A lone phenylalanine is the only aromatic residue at this site, sitting on a strand among helices and loops. It belongs to our target, a DUF952 domain-containing protein from Halobacteria, and our binder is a nanobody.

The target sequence: MAYIAHILAPADWETFEQTEEYRPASLDEQGFVHCSKLGQIVVVADVAHAHRDEWVLLLLDESRLEAPVRYETNEDGGSSFPHVYGPLTLDAVVDSFDFERDQTGFRLPEGLLNYESVR

The starting nanobody: EVQLQASGGGLVQAGGSLRLSCAASGSNPRLYVTAWYRQSPGKERELVAKSYLGRPTYADSVKGRFTISNDAAKNTVDLQMNSLKPEDTAVYYCNARATSYSGGRFIEEDVWGQGTQVTVSS

Structure prediction before any mutation:
């Protein structure tokens, strides 16, 4: 199983659940949705998501995404990240978790430990 | 760059216990896969214990005697070894897959620590 993850605001998740399609600003501005491999989640959260304490973490099955997924890096020597070139659809969402920062930082939700990814 | 430092080896009598520790340093790394391997003279390095996102697995020869655990506050992965046998004598190596952010970029590394000798006398 190739799982990837996406972090979004709770209000955006509510909208995604209702409309069954997710089109963040990055899709219009850059052409893709930013996602992470499971080992990248916490570092990405610490760097890019520390301005809030409460997020939603989506677990996506890469094989259920209709849009192409490309593993790309933004700089020499950096790790690659899964970029989804199209909107996310609800049928690709395997699970969702409250994803919160406390005084010690972000930690992976315990329920995520039930999933093992090849990436 | 991420570095791993293993410690806690030594000489112990059969039936005794040791706790190995593997500390990660450099670039505030996040360890998401950690493992302990061991190597006896003349043999290939073998997996002893692995933790994937906190889910442990063990070689059959050590199940029930060894416990792998992570300490996120200390950024360490430990191997508690109980009921030690002479057959457990080996150089023990820690290994980790780590993600870090340094120099404006995200880095993933597969890193090995230097070995620590465990000797179990009968």
């Amino acid at each position: 199983m190739a799982y990837i993850a996406h972090i979004l605001a709770p209000a955006d998740w509510e909208t995604f659940e209702q409309t069954e399609e997710y089109r963040p600003a990055s899709l219009d501005e850059q052409g893709f949705v930013h996602c992470s491999k499971l080992g990248q989640i916490v570092v990405v959260a610490d760097v890019a998501h520390a301005h809030r304490d409460e997020w939603v973490l989506l677990l996506l099955d890469e094989s259920r995404l209709e849009a192409p997924v490309r593993y790309e890096t933004n700089e020499d020597g950096g790790s690659s990240f899964p970029h989804v070139y199209g909107p996310l659809t609800l049928d690709a969402v395997v699970d969702s978790f409250d994803f919160e920062r406390d005084q010690t930082g972000f930690r992976l939700p315990e329920g995520l430990l039930n999933y093992e990814s090849v990436r | 760059e991420v570095q791993l430092q293993a410690s806690g080896g030594g000489l112990v009598q059969a039936g005794g216990s040791l706790r190995l520790s593997c500390a990660a340093s450099g670039s505030n790394p996040r360890l998401y896969v950690t493992a302990w391997y061991r190597q006896s003279p003349g043999k290939e390095r073998e997996l002893v214990a692995k933790s994937y996102l906190g889910r442990p697995t063990y070689a059959d020869s050590v199940k029930g005697r060894f416990t792998i655990s992570n300490d996120a506050a200390k950024n360490t992965v430990d191997l508690q070894m109980n009921s030690l046998k002479p057959e457990d004598t080996a150089v023990y190596y820690c290994n980790a897959r780590a993600t870090s952010y340094s120099g404006g970029r995200f880095i993933e590394e597969d890193v090995w620590g230097q070995g620590t000798q465990v000797t179990v006398s009968s």

Every structure here is computed, and every verdict on binding comes from a prediction about the interface, with nothing measured. Numbering runs sequentially along each chain, without an antibody scheme. Each trial alters the baseline, the best nanobody so far.

At the start, the binder's CDR3 lies against that phenylalanine, Phe81, and the target helix bearing Val43, Val44 and Val47. CDR1 meets the same helix, while CDR2 reaches the target's Leu38, Leu108 and Leu113.

What happens with p.Phe106Val + p.Glu108Leu in CDR3? Phe106 rests on the target's three valines and Phe81 and hydrogen-bonds to its Ser79, while Glu108 forms a salt bridge with its Lys37. Predicted binding is greatly reduced, and no reliable pose emerges. Shrinking a packed ring and removing a charge partner could each be costly, and this trial cannot separate them.

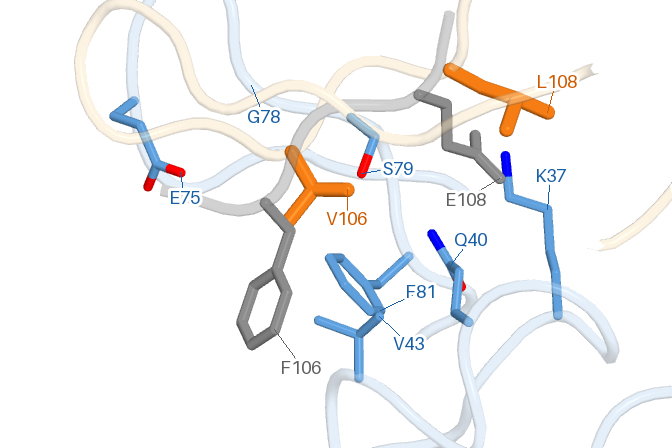
Here p.Phe106Val + p.Glu108Leu is laid onto the baseline's pose, with old side chains gray, new ones orange, and target residues including Lys37, Val43 and Phe81 blue. The close-ups each come from a single predicted structure, whose polar contacts are dashed; the discussion ignores those that don't recur across predictions.

What about p.Arg97Asp, which reverses the charge of a CDR3 residue with no lasting target contact? This is expected to help, and it becomes the baseline. Asp97 makes no lasting contact either, but the binder's Tyr32 gains the target's Leu38 and Leu108, Tyr52 gains its Leu113, and Leu53 leaves its Leu38. The effect seems indirect, perhaps through electrostatics or loop positioning.

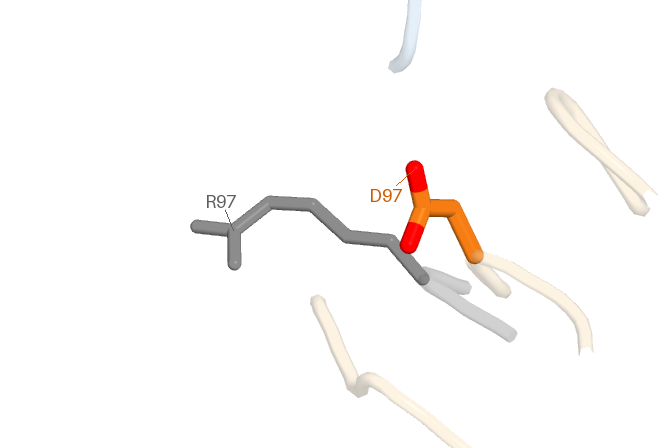
The substitution p.Arg97Asp, with no target residue near enough to draw.

How does CDR1 respond to p.Asn28Ile + p.Pro29Val, where neither old residue steadily touches the target? Predicted binding is improved, and both substitutions are carried forward. Ile28 grazes the target's Val43 and Val47, Val29 grazes its Val43, and the binder's Arg30 gains a hydrogen bond to the backbone of target Thr104. Nonpolar side chains plausibly suit these valines, although losing proline may also reshape the loop.

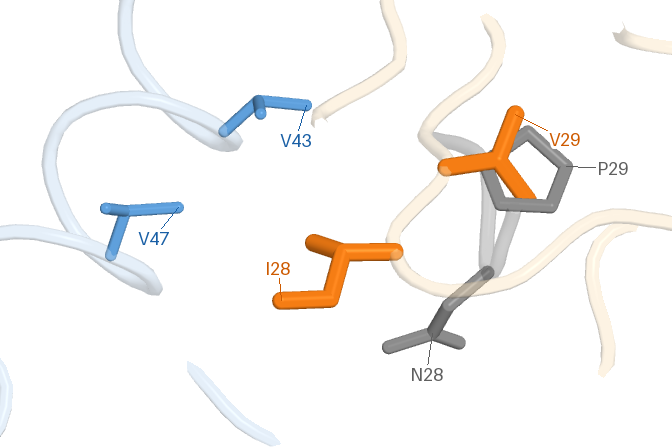
The pair p.Asn28Ile + p.Pro29Val beside target Val43 and Val47.

Where does p.Ile28Leu + p.Arg105Leu take us? Ile28 only brushes the target's valines, while Arg105 in CDR3 lies along its Asp76 to Gly78 loop, hydrogen-bonding to the Asp76 backbone. Predicted binding is essentially unchanged, so the baseline stays. Leu28 brushes the same valines, and Leu105 loses the hydrogen bond but keeps the packing and adds target Asn74. Packing may be enough along this loop.

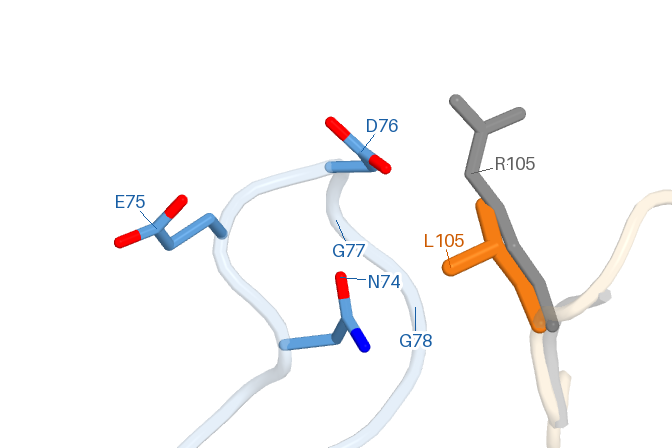
The substitution p.Arg105Leu along target Asn74 to Gly78.

What would you predict for p.Tyr101His + p.Glu108Val? In CDR3, Tyr101 leans on the target's Val47, and Glu108 pairs with its Lys37 and hydrogen-bonds to its Gln40 and Ser79. The pair is expected to hurt badly, and the complex cannot be placed with confidence. As in the first trial, Glu108 turns nonpolar, which casts suspicion on losing its polar network, though the histidine may contribute.

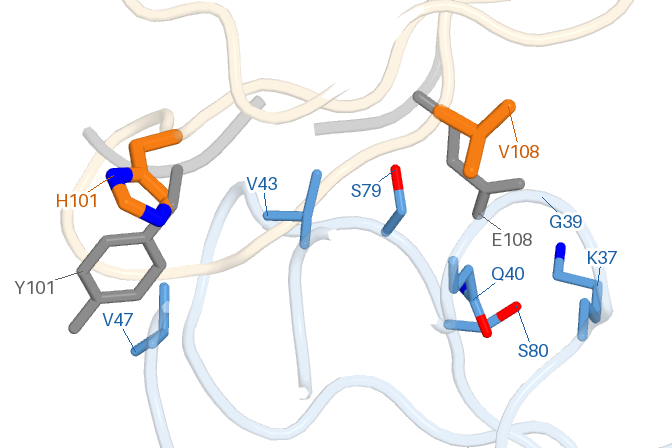
The pair p.Tyr101His + p.Glu108Val laid onto the baseline's pose, near target Lys37, Gln40, Val47 and Ser79.

And p.Leu53Tyr + p.Ser100Asp? Leu53 in CDR2 sits against the target's Leu108, Leu112 and Leu113, while Ser100 in CDR3 just reaches its Val43. Predicted binding is reduced. Tyr53 gives up target Leu112 and extends to Leu38 and Gly39, hydrogen-bonding to the glycine's backbone, as the binder's Tyr32 loses both its leucine contacts. The new ring may crowd Tyr32, and Asp100 puts a charge beside the nonpolar Val43, so either could be responsible.

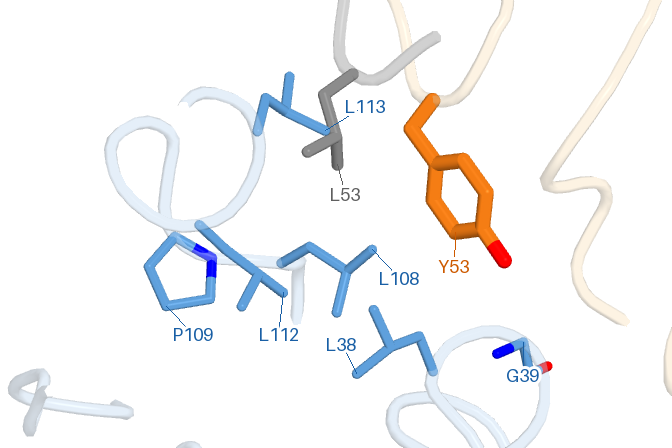
The substitution p.Leu53Tyr among target Leu38, Gly39, Leu108, Leu112 and Leu113.

What does p.Gly104Leu + p.Phe106Pro do to CDR3? Gly104 skims the target's Glu75, and Phe106 covers its valines and Phe81 while bonding backbone to backbone with Ser79. Predicted binding is sharply reduced, with no trustworthy pose. Proline lacks both the aromatic ring and a backbone NH, and replacing glycine restricts the loop, so several things may go amiss together.

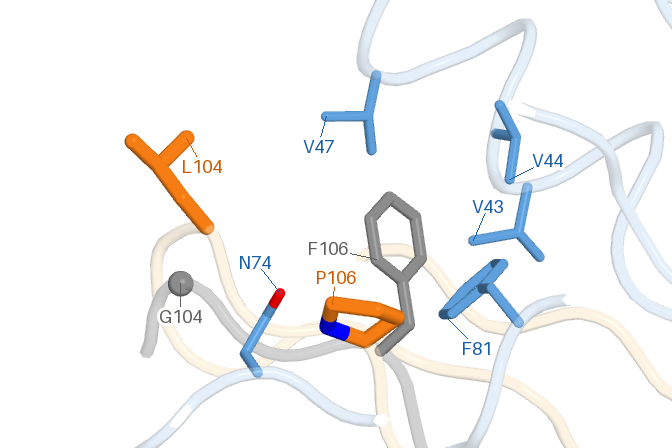
The pair p.Gly104Leu + p.Phe106Pro near target Val43, Val44, Val47 and Phe81.

What if p.Ile28Gln makes the residue brushing the target's Val43 and Val47 polar? Predicted binding is about the same, and Ile28 stays. Gln28 brushes both valines too, while the binder's Arg30 and Arg105 lose their hydrogen bonds to the target's backbone. Apparently this position need not be hydrophobic, and those bonds count for little.

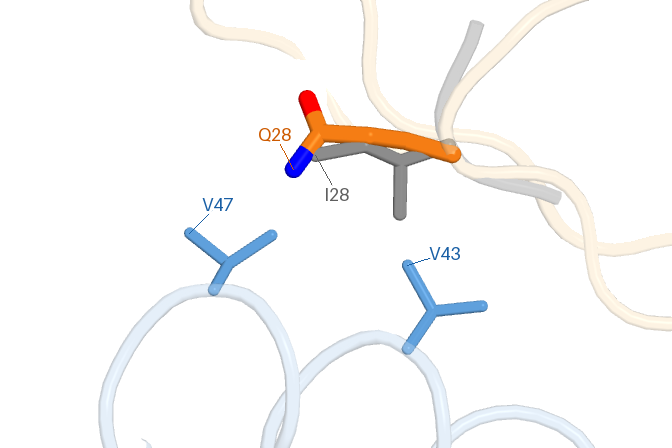
The substitution p.Ile28Gln beside target Val43 and Val47.

Does p.Asn95Asp matter, at the base of CDR3, where the asparagine has no regular target contact? It is expected to hurt. Asp95 finds no steady partner either, and the contacts offer little explanation. Perhaps a charge so close to the binder's Asp97 unsettles the loop.

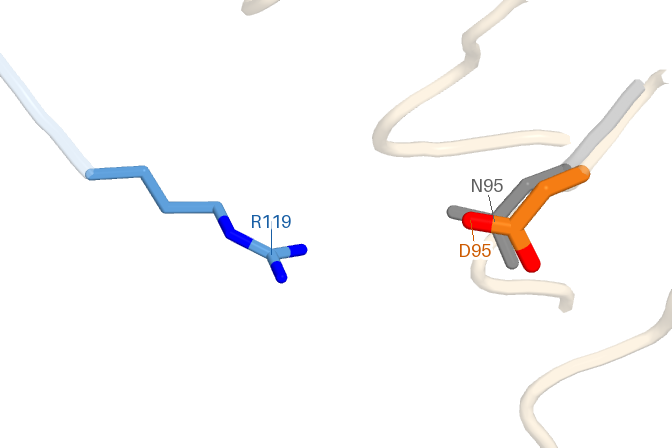
The substitution p.Asn95Asp, with target Arg119.

How about p.Val29Leu, which lengthens a CDR1 side chain that just grazes the target's Val43? Predicted binding is reduced. Leu29 grazes the same valine, and the binder's Phe106 and Glu108 even gain hydrogen bonds to target Ser79. The contacts do not explain the loss, though the shorter, beta-branched valine may better support the loop's shape.

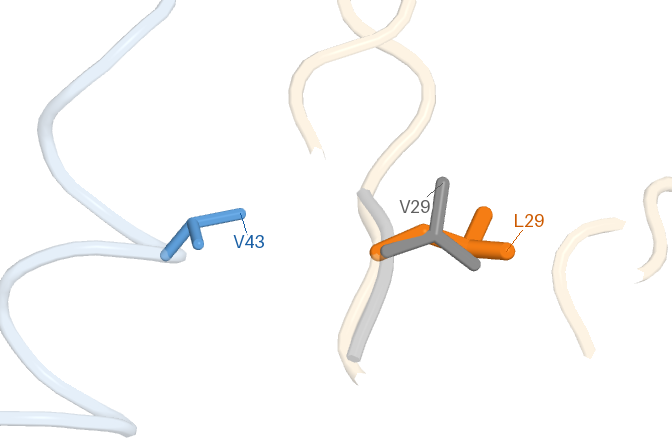
The substitution p.Val29Leu beside target Val43.

What comes of p.Tyr32Trp + p.Arg105Lys? Tyr32 in CDR1 packs against the target's Leu38, Gly39 and Leu108, and Arg105 follows its Asp76 loop. Together they are expected to hurt. Trp32 loses target Leu108, the binder's Leu53 loses Leu108 and Leu112, and Lys105 keeps the hydrogen bond but not the packing. The bulkier ring may disturb the leucine patch, although lost loop packing could matter too.

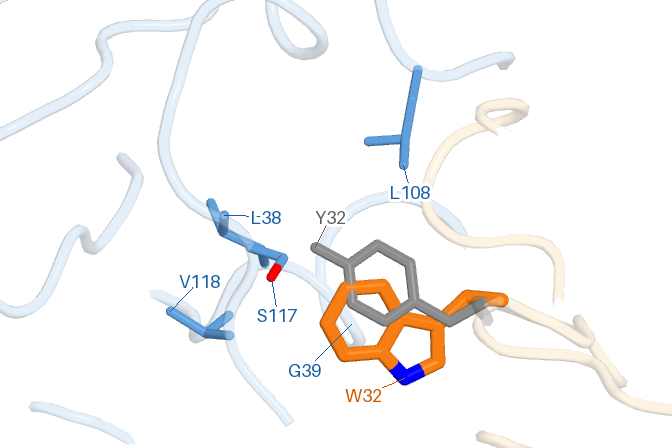
The substitution p.Tyr32Trp near target Leu38, Gly39 and Leu108.

What should we expect from p.Ile28Thr + p.Asp97Lys? Ile28 brushes the target's valines, and in this baseline Asp97 lightly touches its Arg119. Predicted binding is reduced. Thr28 keeps its light contacts, Lys97 has no steady ones, and the binder's Tyr32 loses target Leu38 and Leu108, reversing its earlier gain. Since position 28 accepts glutamine, the likelier cause is the return of positive charge near Arg119.

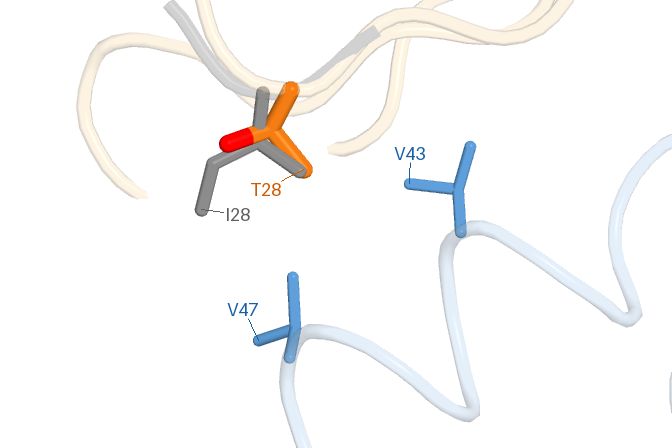
The substitution p.Ile28Thr beside target Val43 and Val47.

And what of p.Asp97Phe, which trades the acid near the target's Arg119 for an uncharged ring? Predicted binding is greatly reduced. Phe97 holds no steady target contact. Aspartate therefore seems to offer more than the absence of positive charge, perhaps attraction to Arg119 and a small size that fits beneath CDR3.

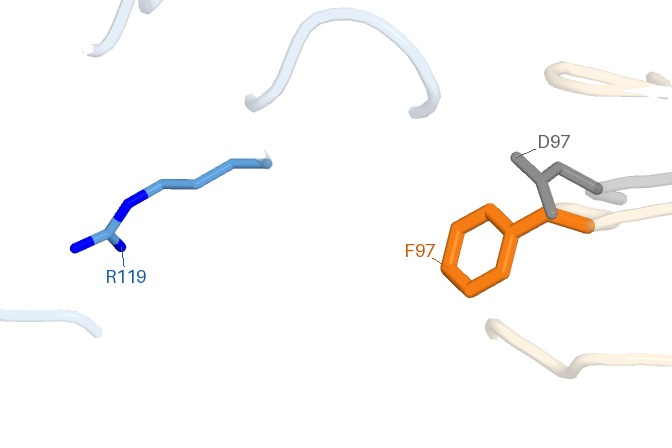
The substitution p.Asp97Phe, with target Arg119.

What follows from p.Tyr32Ser, removing the ring that lies on the target's Leu38, Gly39 and Leu108? This is expected to hurt a great deal. Ser32 scarcely reaches Gly39, and the binder's Leu53 also loses target Leu112 and Leu113. Glycine leaves room for a flat ring to lie close to a helix, and Tyr32 probably fills that room while supporting its neighbour's packing.

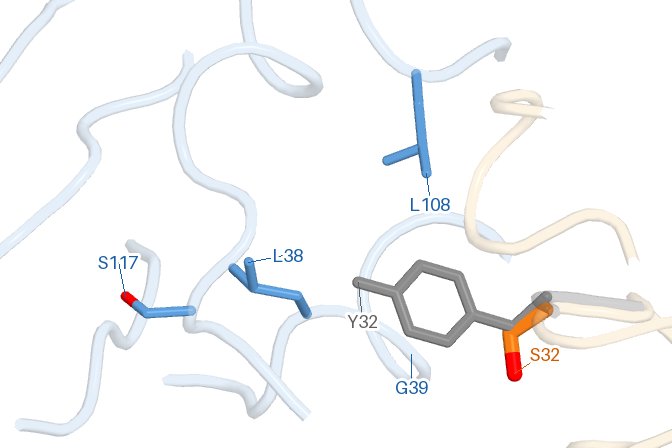
The substitution p.Tyr32Ser near target Leu38, Gly39 and Leu108.

How does p.Tyr101Leu + p.Asp110Lys fare? In CDR3, Tyr101 rests on the target's Val47, while Asp110 has no stable contact. Predicted binding is reduced. Leu101 still packs against Val47 and Lys110 finds no partner, so the contacts say little. A smaller covering surface or the charge reversal could be the cause.

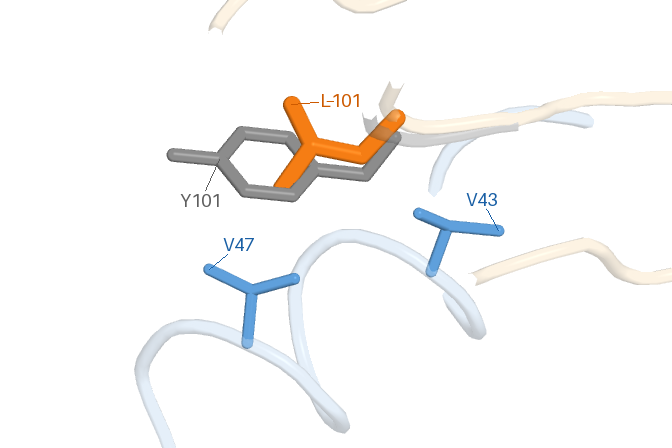
The substitution p.Tyr101Leu near target Val43 and Val47.

What about p.Leu53Ile + p.Phe106Trp, which reshapes the residue on the target's leucine patch and enlarges the one on its valines and Phe81? The pair is expected to hurt. Both new residues keep the same packing partners, but the binder's Arg105 loses its hydrogen bond to target Asp76 and its contact with Gly77. Shape may matter as well as hydrophobicity, although we cannot say at which position.

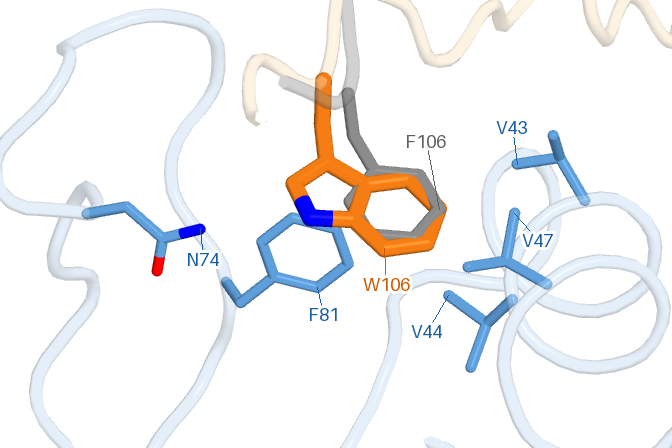
The substitution p.Phe106Trp against target Val43, Val44, Val47 and Phe81.

What does p.Arg30Tyr + p.Gly104Ser bring? Arg30 in CDR1 packs against the target's Val42 and Val43, forms a salt bridge with its Asp46 and hydrogen-bonds to its Thr104 backbone, while Gly104 skims its Glu75. Predicted binding is improved, and both substitutions are kept. Tyr30 gives up those polar links and packs against target Val42 and Leu108, and Ser104 has no steady contact. A ring spanning nonpolar residues may be worth more than the salt bridge, though serine could also steady CDR3. New hydrogen bonds to target Ser79 appear too, but they also turn up in poorer variants.

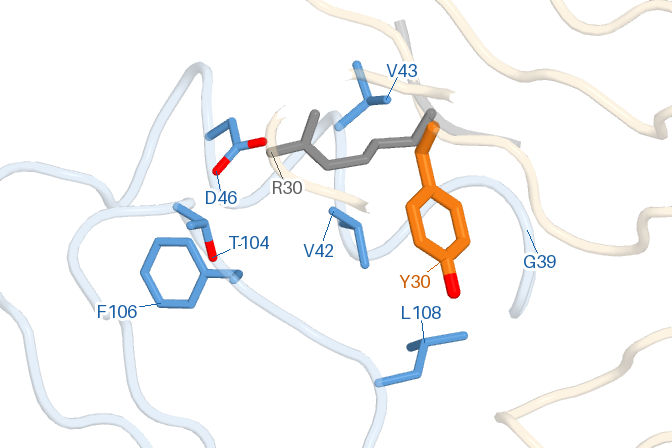
The substitution p.Arg30Tyr near target Val42, Val43, Asp46 and Leu108.

That design is the overall best, carrying p.Asn28Ile + p.Pro29Val + p.Arg30Tyr + p.Arg97Asp + p.Gly104Ser. Its predicted binding is greatly improved over the start, and its interface is modelled with confidence.

The final nanobody: EVQLQASGGGLVQAGGSLRLSCAASGSIVYLYVTAWYRQSPGKERELVAKSYLGRPTYADSVKGRFTISNDAAKNTVDLQMNSLKPEDTAVYYCNADATSYSGSRFIEEDVWGQGTQVTVSS

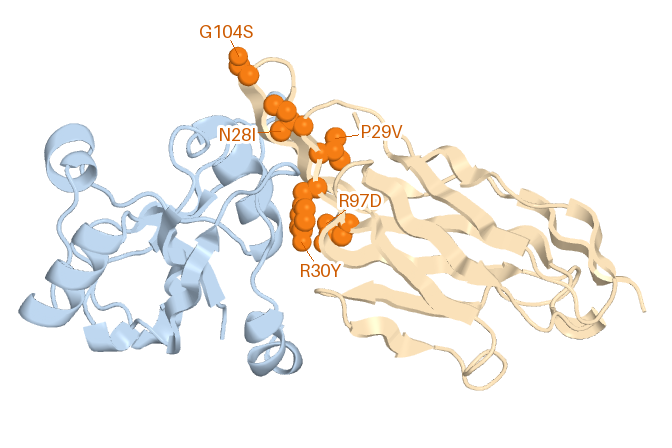
The whole final complex, with the target pale blue, the binder pale orange, and side chains that differ from the start as orange spheres.

So what does this target want? The predictions favor well-fitted cover for its nonpolar patches. On one, the binder's Tyr32 lies over target Leu38, Gly39 and Leu108, flanked by Leu53 on the Leu112 and Leu113 side and Tyr30 on the Val42 side. On the other, the binder's Phe106 covers the target's Val43, Val44, Val47 and Phe81, with Tyr101 alongside. They also favor an acid at binder position 108, facing target Lys37, Gln40 and Ser79. Of these preferences, only Tyr32 is tested by a single substitution.

Away from close contact, the predictions favor Asp97, Asn95 and Val29 in the binder, while position 28 is tolerant and 105 appears to accept leucine. They argue against shrinking the rings at 32 and 106, making 108 nonpolar, and placing positive charge or bulk at 97. Nor do they reliably reward larger rings or extra hydrogen bonds.